The binder covers a largely helical surface near the N terminus of the Veg protein from Lactobacillales, together with neighbouring strand and loop residues and the C-terminal tail. This surface mixes charged, polar and hydrophobic side chains.

Target sequence, possibly one domain of the protein: MASNIRAIKQVLDQYLGKTLKVTAELGRNRVRESNGVLCETYPSVFIIELGNESSIDRISYSYTDILTKEIVLSYEDEELSF

Starting antibody Fv: VH: QVQLQESGPGLVKPSETLSLTCTVSGGDSLSEYDYWGWIRQPPGKGLEWIGSILVGEGTFYNPSLKSRVTISVDTSKNQFSLKMNSMTAADTAVYYCARLAELPHSDDEPGSSYVFDYWGQGTLVTVSS VL: QSALTQPPSVSGAPGQRVAISCTGSSANVRRYSYFHWYQQLPRTAPKLLIYGKNKRPSGVPDRFSGSQSGTSASLVITGLQPEDEADYFCQSFDLRLIAYVFGTGTKVTVL

Predicted complex (target, then binder):
Amino acid sequence: MASNIRAIKQVLDQYLGKTLKVTAELGRNRVRESNGVLCETYPSVFIIELGNESSIDRISYSYTDILTKEIVLSYEDEELSF
Amino acid sequence: QVQLQESGPGLVKPSETLSLTCTVSGGDSLSEYDYWGWIRQPPGKGLEWIGSILVGEGTFYNPSLKSRVTISVDTSKNQFSLKMNSMTAADTAVYYCARLAELPHSDDEPGSSYVFDYWGQGTLVTVSS
Amino acid sequence: QSALTQPPSVSGAPGQRVAISCTGSSANVRRYSYFHWYQQLPRTAPKLLIYGKNKRPSGVPDRFSGSQSGTSASLVITGLQPEDEADYFCQSFDLRLIAYVFGTGTKVTVL
């Protein structure tokens, strides 16, 4: 079963304003985890805000990054499935 | 406007597979950007979402039913279908097909609400031995 | 699967105000997305009534309104009319189950 961009966006729209954990693939079975707020969704990308009041980074990810497993999103320790 | 009509058998024996089809008409045909879903309602009870499909690919199922449900689309016939395996008496219900619409939920906040804005008339499926 | 809890029935006389609650089973206020409402007239399919914070599709009278807070929502009908006699269902998205969920339904009776 294959998902596409709009199917992923449909699910992510439910999480706007929520804190998500982003697990990024670094290669060789290493990952980086970070927590950020899902602030915006666009047709091909979504925006996560990382950091605190004094330093806020806005990072754009594509839904393709989820399809290729380059990133995995989790909400309250539950991996999102599409 | 968009119109949906369910078709399929009204009676299914226990353990058999339900197969329903929804024909879409009266608007744009099934396109790769539309969402379509199935919802059921046991007699005198509430609604249960079964699953949805985005034309082209991309299905999304209720986790409680996922192991026995398949939704597919045939764009050449403007139809999408539901198959549900291993039917039991608990699966007796009116089955609806519907369009899942993406609507802006607020002028002040980004993002959308996903709601079922057009429904078919429903078809009763009875599971009886 | 998880359902949103609604009272089985409410009633009112024409012109009165009725309210229908819709409550999630979890105390976690971050568990549900927006709440939406559907009206199901006797022997017909459900019809979208309220979506998002309190938006009405074209054709829905302004005597219908919705509100939500945390894990619960409320549909209010003011100036109750005989044609409002129907079943009403709430709907949300359960962020833990990753699924659309509907309420148990409320029958509104107009006395």

Binder residues are marked HC (heavy chain) or LC (light chain), and numbering runs sequentially along each chain shown. All structures and binding effects described here are computational predictions, not measurements.

## Variant 1

The edit is phenylalanine in place of HC Tyr33, a CDR-H1 residue whose backbone hydrogen-bonds to target Arg6. Next to the starting design, this variant is predicted to bind about equally well, and it is not kept. The backbone bond survives, although HC Tyr35 stops resting against Arg6. The hydroxyl appears to contribute little.

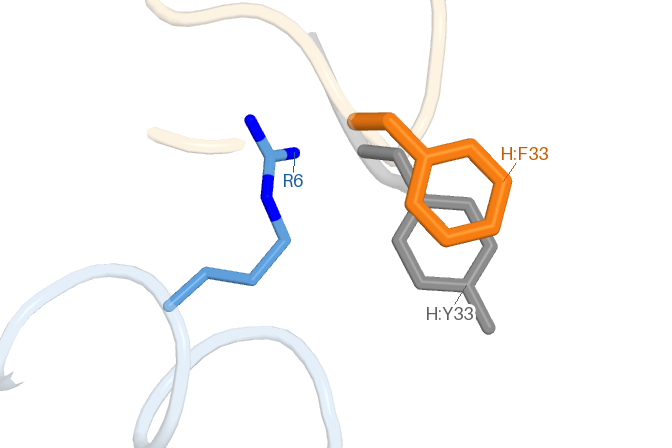
Phenylalanine in place of HC Tyr33 beside target Arg6, with the old side chain gray, the new one orange and the target blue. Only one of the repeated predictions is pictured each time, with dashes for its possible hydrogen bonds; only those that persist from model to model count as bonds in the text.

## Variant 2

Valine goes in place of HC Thr59, which grazes target Phe82, and tryptophan in place of HC Glu102, which forms salt bridges with target Arg6 and Lys9 near the like-charged Asp13. With these edits, predicted binding drops sharply, and both are discarded. No reliable binding arrangement emerges. Trading the salt bridges for a bulky ring is a plausible cause, but the edits cannot be separated.

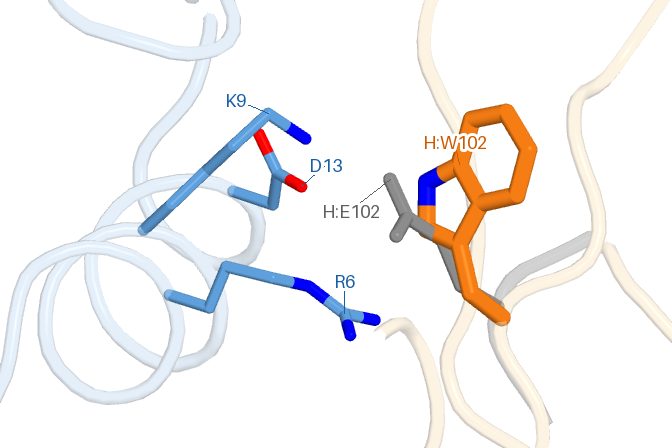
Tryptophan in place of HC Glu102, overlaid on the earlier pose with target Arg6, Lys9 and Asp13.

## Variant 3

This variant has phenylalanine in place of HC Leu54, which lies against target Arg6, and tryptophan in place of LC Tyr100, which contacts and hydrogen-bonds to target Gln10. Its predicted affinity comes out far ahead of the starting design, making it the best design so far.

HC Phe54 reaches target Ala7 as well as Arg6. LC Trp100 keeps the Gln10 hydrogen bond but now leans on target Gln14, and LC Phe93 gains target Val11. The backbone bond from HC Tyr33 and the contact between HC Tyr35 and target Gln10 are lost. The larger aromatic side chains may fit the helix better, though their individual shares are unknown.

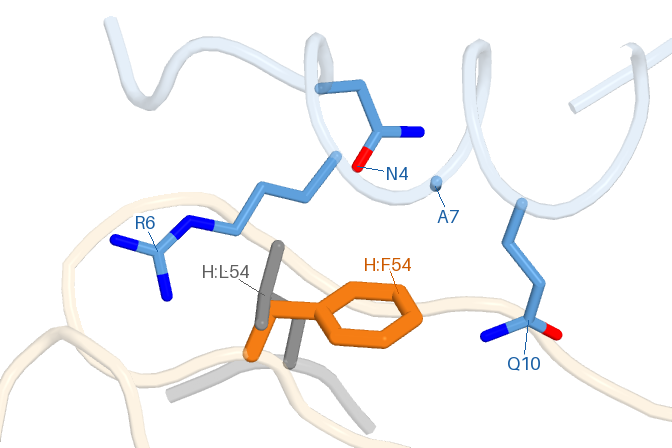
Phenylalanine in place of HC Leu54, with target Asn4, Arg6, Ala7 and Gln10.

## Variant 4

The edit is glycine in place of HC Ser112, a CDR-H3 residue in light contact with target Lys9, Asp13 and Gln14. Next to the best design so far, the variant is predicted to bind far worse, so serine stays. Glycine still brushes Asp13 and Gln14, but HC Phe54, LC Ser33 and LC Phe93 lose their packing against target Ala7, Gln14 and Val11, respectively. Added flexibility may unsettle the loop and the interface around it.

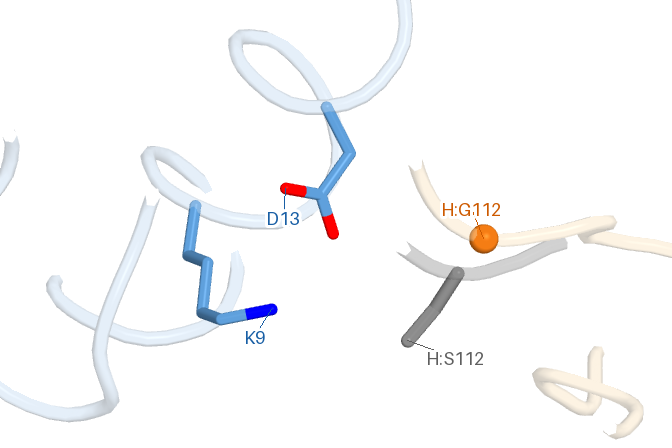
Glycine in place of HC Ser112, with target Lys9 and Asp13.

## Variant 5

Asparagine goes in place of HC Asp34, which grazes target Arg6, and tyrosine in place of LC Trp100, which hydrogen-bonds to target Gln10 and rests on Gln14. When both edits are made, predicted binding goes down, and neither is kept. HC Asn34 has no stable target contact. LC Tyr100 retains the hydrogen bond but packs against Gln10 instead of Gln14, while LC Ser33 and LC Phe93 lose packing on target Gln14 and Val11. This fits a benefit from the larger indole, although the HC edit may also matter.

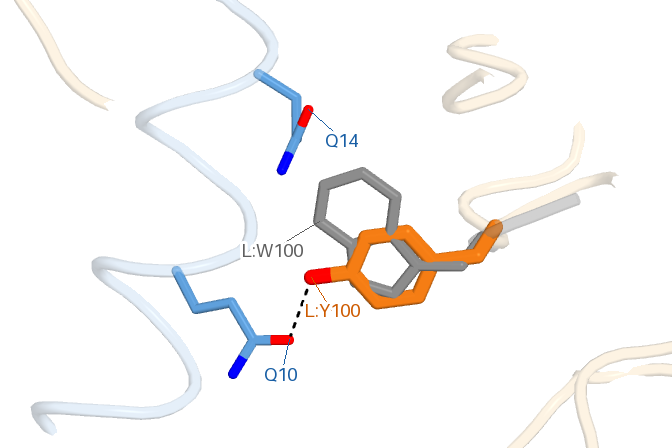
Tyrosine in place of LC Trp100, with target Gln10 and Gln14.

## Variant 6

The edit is serine in place of HC Tyr114, which hydrogen-bonds to target Lys9 and Asp13 and lies across Gln10 and Asp13. Set against the best design so far, computed affinity comes out far behind, and tyrosine is retained. The binder can no longer be placed with confidence. Serine keeps a hydroxyl but probably lacks the reach and broad packing surface that the ring supplies.

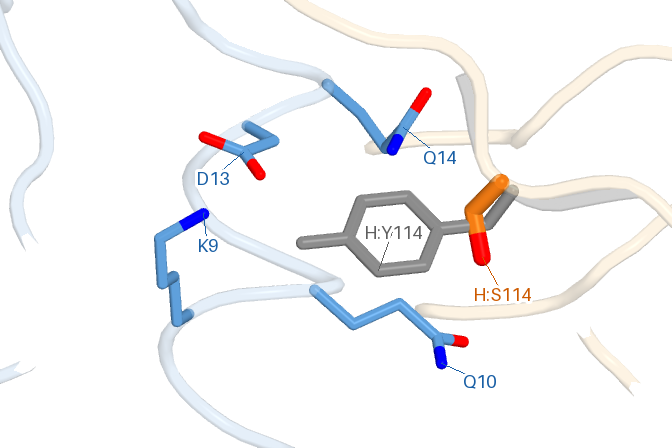
Serine in place of HC Tyr114, overlaid on the earlier pose with target Lys9, Gln10, Asp13 and Gln14.

## Variant 7

This variant has alanine in place of HC Thr59, whose backbone hydrogen-bonds to target Asn4. It is predicted to bind better than the best design so far and takes over that role. Alanine only skims Asn4, but HC Gly58 now supplies a backbone bond to it. HC Glu57 gains packing against target Asn4 and Ile5, while HC Phe54 loses target Ala7. Removing a branched side chain may let CDR-H2 settle against the start of the helix.

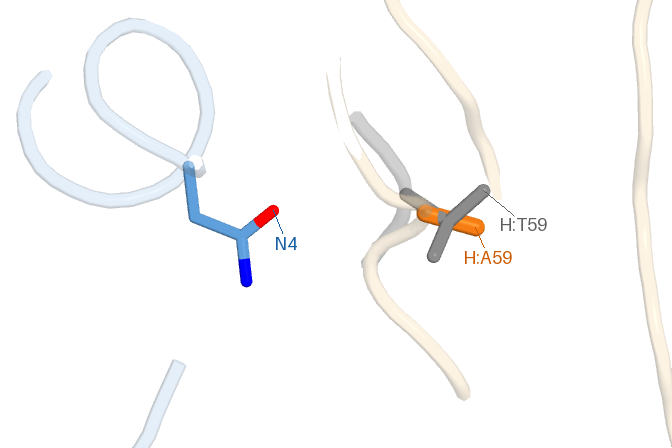
Alanine in place of HC Thr59, with target Asn4.

## Variant 8

Serine goes in place of HC Glu57, which lies along target Ser3 to Arg6 and hydrogen-bonds to the backbone of Ile5 and Arg6. Methionine goes in place of LC Leu95, which nestles against target Gln14, Tyr15 and Tyr75 and bonds to Tyr15 through its backbone. With this pair, predicted binding falls steeply, and both edits are dropped.

HC Ser57 makes no lasting contact, and LC Met95 sits on a different patch formed by target Val45, Ser60, Tyr61 and Ser62. The changed pose suggests that one or both original residues anchor the binder.

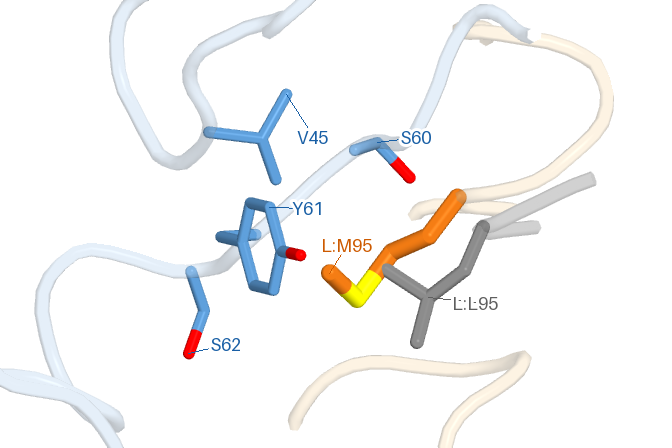
Methionine in place of LC Leu95, with the old binder overlaid on the new pose beside target Val45, Ser60, Tyr61 and Ser62.

## Variant 9

Aspartate goes in place of both HC Glu102, which pairs with target Lys9 close to Asp13, and HC Ser112, which brushes target Lys9, Asp13 and Gln14. Modelled affinity ends up far behind the best design so far, which stands. No dependable pose is found. The shorter acid may reach Lys9 poorly, and the added acid may be repelled by Asp13.

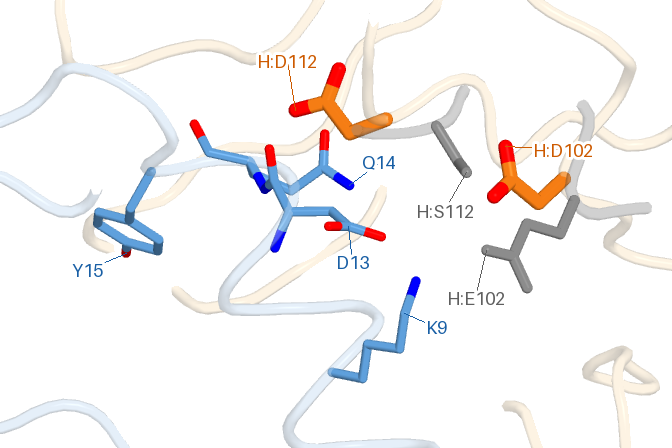
Aspartate in place of HC Glu102 and HC Ser112, overlaid on the earlier pose with target Lys9, Asp13, Gln14 and Tyr15.

## Variant 10

This variant combines phenylalanine in place of HC Tyr33, now only grazing target Arg6, with isoleucine in place of HC Glu57, which bonds to the backbone of target Ile5 and Arg6. Next to the best design so far, it is predicted to bind far worse and is set aside. Its placement on the target is uncertain. Because the phenylalanine edit is roughly neutral in variant 1, the likelier cause is isoleucine, whose side chain cannot accept hydrogen bonds.

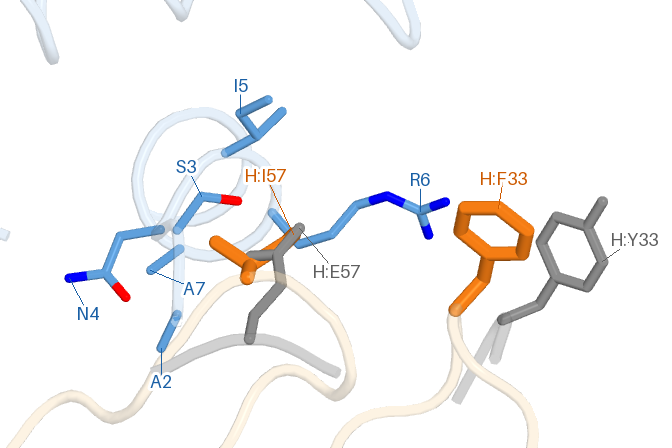
Isoleucine in place of HC Glu57 and phenylalanine in place of HC Tyr33, overlaid on the earlier pose with target Ala2 to Ala7.

## Variant 11

Leucine goes in place of HC Phe54, which rests on target Arg6, and aspartate in place of LC Asn28, which hydrogen-bonds to target Glu76. Making these edits lowers predicted binding, and neither is carried forward. Leucine still contacts Arg6, whereas LC Asp28 puts a negative charge beside Glu76. LC Leu95 gains target Lys18, and HC Glu57 loses packing on target Ile5. Charge repulsion and loss of the ring could both contribute.

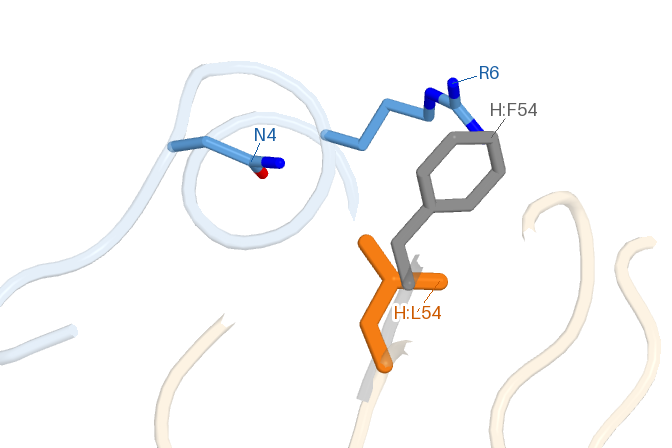
Leucine in place of HC Phe54, with target Asn4 and Arg6.

## Variant 12

Histidine goes in place of HC Glu57, which engages target Ser3 to Arg6, and alanine in place of HC Gly111, which skims target Asp13, Leu16 and Thr41. Against the best design so far, expected affinity comes out far behind, and the pair is discarded. No trustworthy pose is available to explain the loss. Histidine may substitute poorly for the carboxylate, or alanine may restrict the shape of CDR-H3.

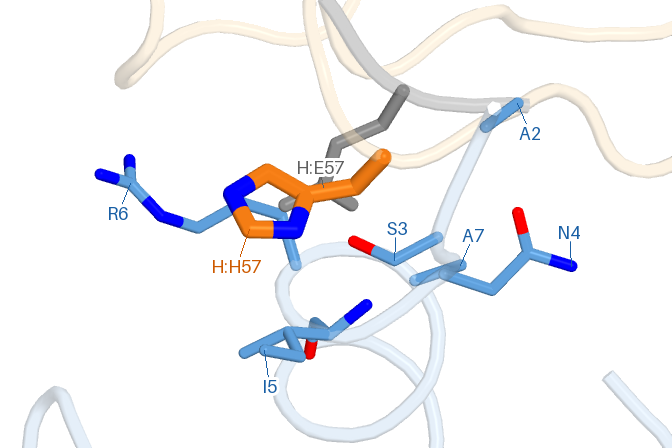
Histidine in place of HC Glu57, overlaid on the earlier pose with target Ala2 to Ala7.

## Variant 13

Asparagine goes in place of HC Tyr33, in marginal contact with target Arg6. Glycine goes in place of LC Arg30, which forms a salt bridge with target Glu76 and bonds through its backbone to target Tyr75. The variant is predicted to bind better than the best design so far and replaces it.

HC Asn33 has no persistent contact, and LC Gly30 only brushes target Gln14 and Lys18. The gains lie in CDR-H3, where HC Pro110 meets target Leu16 and the HC Ser112 backbone bonds to target Asp13. LC Asn28 loses its bond to Glu76, and HC Glu57 its packing on target Ile5. Smaller side chains may allow the binder to reseat, but neither edit is tested alone.

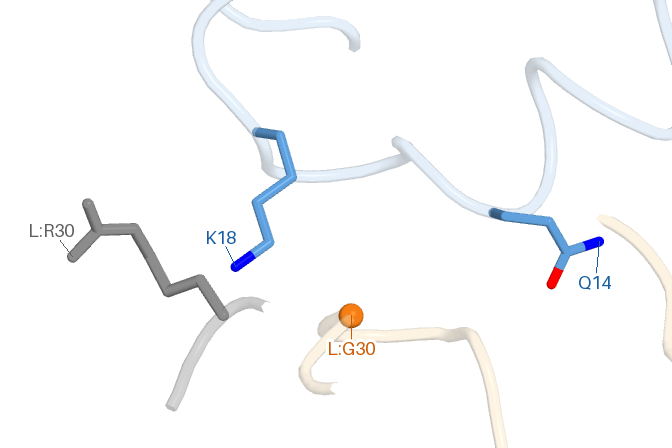
Glycine in place of LC Arg30, with the old binder overlaid on the new pose beside target Gln14 and Lys18.

## Variant 14

Leucine goes in place of both HC Phe54, which contacts target Arg6, and HC Phe60, which spans target Ala7, Gln10, Val11 and Phe82. With these edits, predicted binding goes down, so both rings stay. HC Leu54 keeps Arg6, but HC Leu60 reaches only Val11 and Phe82. LC Phe93 loses target Val11, while HC Asn33 gains a backbone bond to Arg6. Reduced coverage of the helix is a likely reason, though either edit could be responsible.

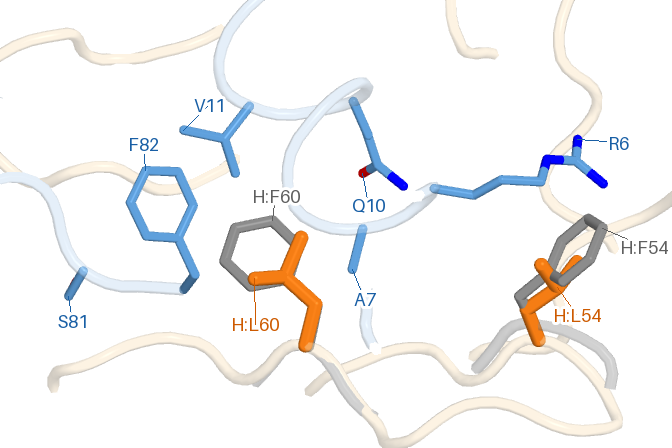
Leucine in place of HC Phe54 and HC Phe60, with target Arg6, Ala7, Gln10, Val11 and Phe82.

## Variant 15

The edit is aspartate in place of HC Glu57, which lies against target Ser3, Asn4 and Arg6 and bonds to the backbone of Ile5 and Arg6. Predicted affinity comes out about even with the best design so far, and glutamate remains. Aspartate hydrogen-bonds to target Ser3 and the backbone from Asn4 to Ala7, while HC Ser112 loses its bond to target Asp13. Either carboxylate probably suits the exposed amide groups at the start of the helix.

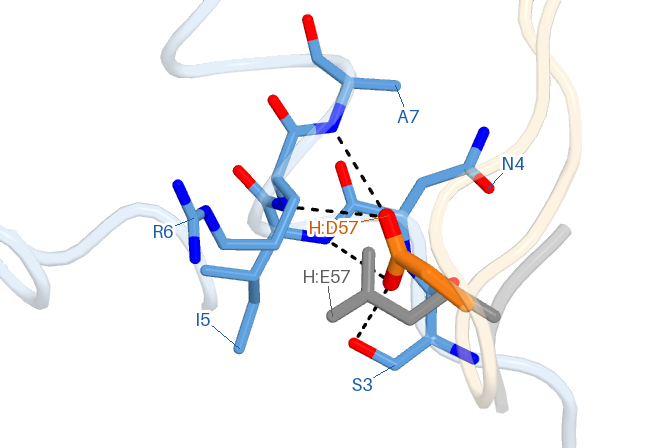
Aspartate in place of HC Glu57, with target Ser3 to Ala7.

## Final design

Variant 13 is the best overall, with a confidently modelled interface and predicted binding far better than the start. It carries HC Asn33, HC Phe54, HC Ala59, LC Gly30 and LC Trp100.

Final sequence: VH: QVQLQESGPGLVKPSETLSLTCTVSGGDSLSENDYWGWIRQPPGKGLEWIGSIFVGEGAFYNPSLKSRVTISVDTSKNQFSLKMNSMTAADTAVYYCARLAELPHSDDEPGSSYVFDYWGQGTLVTVSS VL: QSALTQPPSVSGAPGQRVAISCTGSSANVGRYSYFHWYQQLPRTAPKLLIYGKNKRPSGVPDRFSGSQSGTSASLVITGLQPEDEADYFCQSFDLRLIAWVFGTGTKVTVL

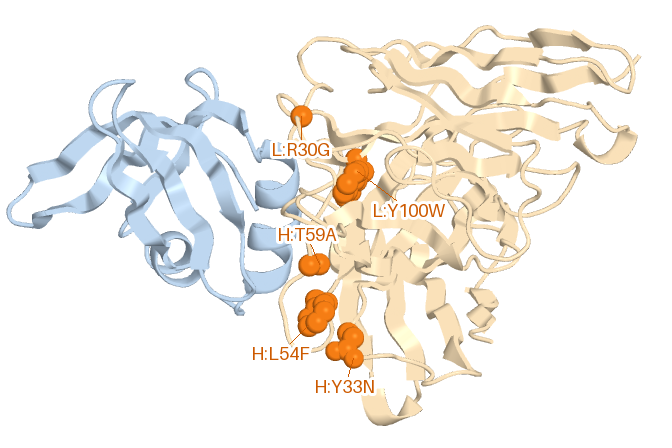
The whole final complex, with the target pale blue, the binder pale orange and side chains that differ from the start as orange spheres.

The predictions favor an acid at HC position 57, facing the start of the target helix, and glutamate at HC position 102, pairing with target Arg6 and Lys9. Along the helix they favor aromatic side chains: HC Phe54 on target Arg6, HC Phe60 over Ala7 and Val11, HC Tyr114 at Gln10 and Asp13, and LC Trp100 at Gln10 and Gln14. LC Phe93 and LC Leu95 add hydrophobic cover around target Tyr15. Alanine is preferred at HC position 59, as are smaller residues at HC position 33 and LC position 30 taken together.

The clearest edits to avoid are glycine in place of HC Ser112 and serine in place of HC Tyr114. On the less certain evidence of paired edits, the predictions also disfavor removing the acid at HC position 57, shrinking the other aromatic residues, and adding negative charge near target Asp13 or Glu76.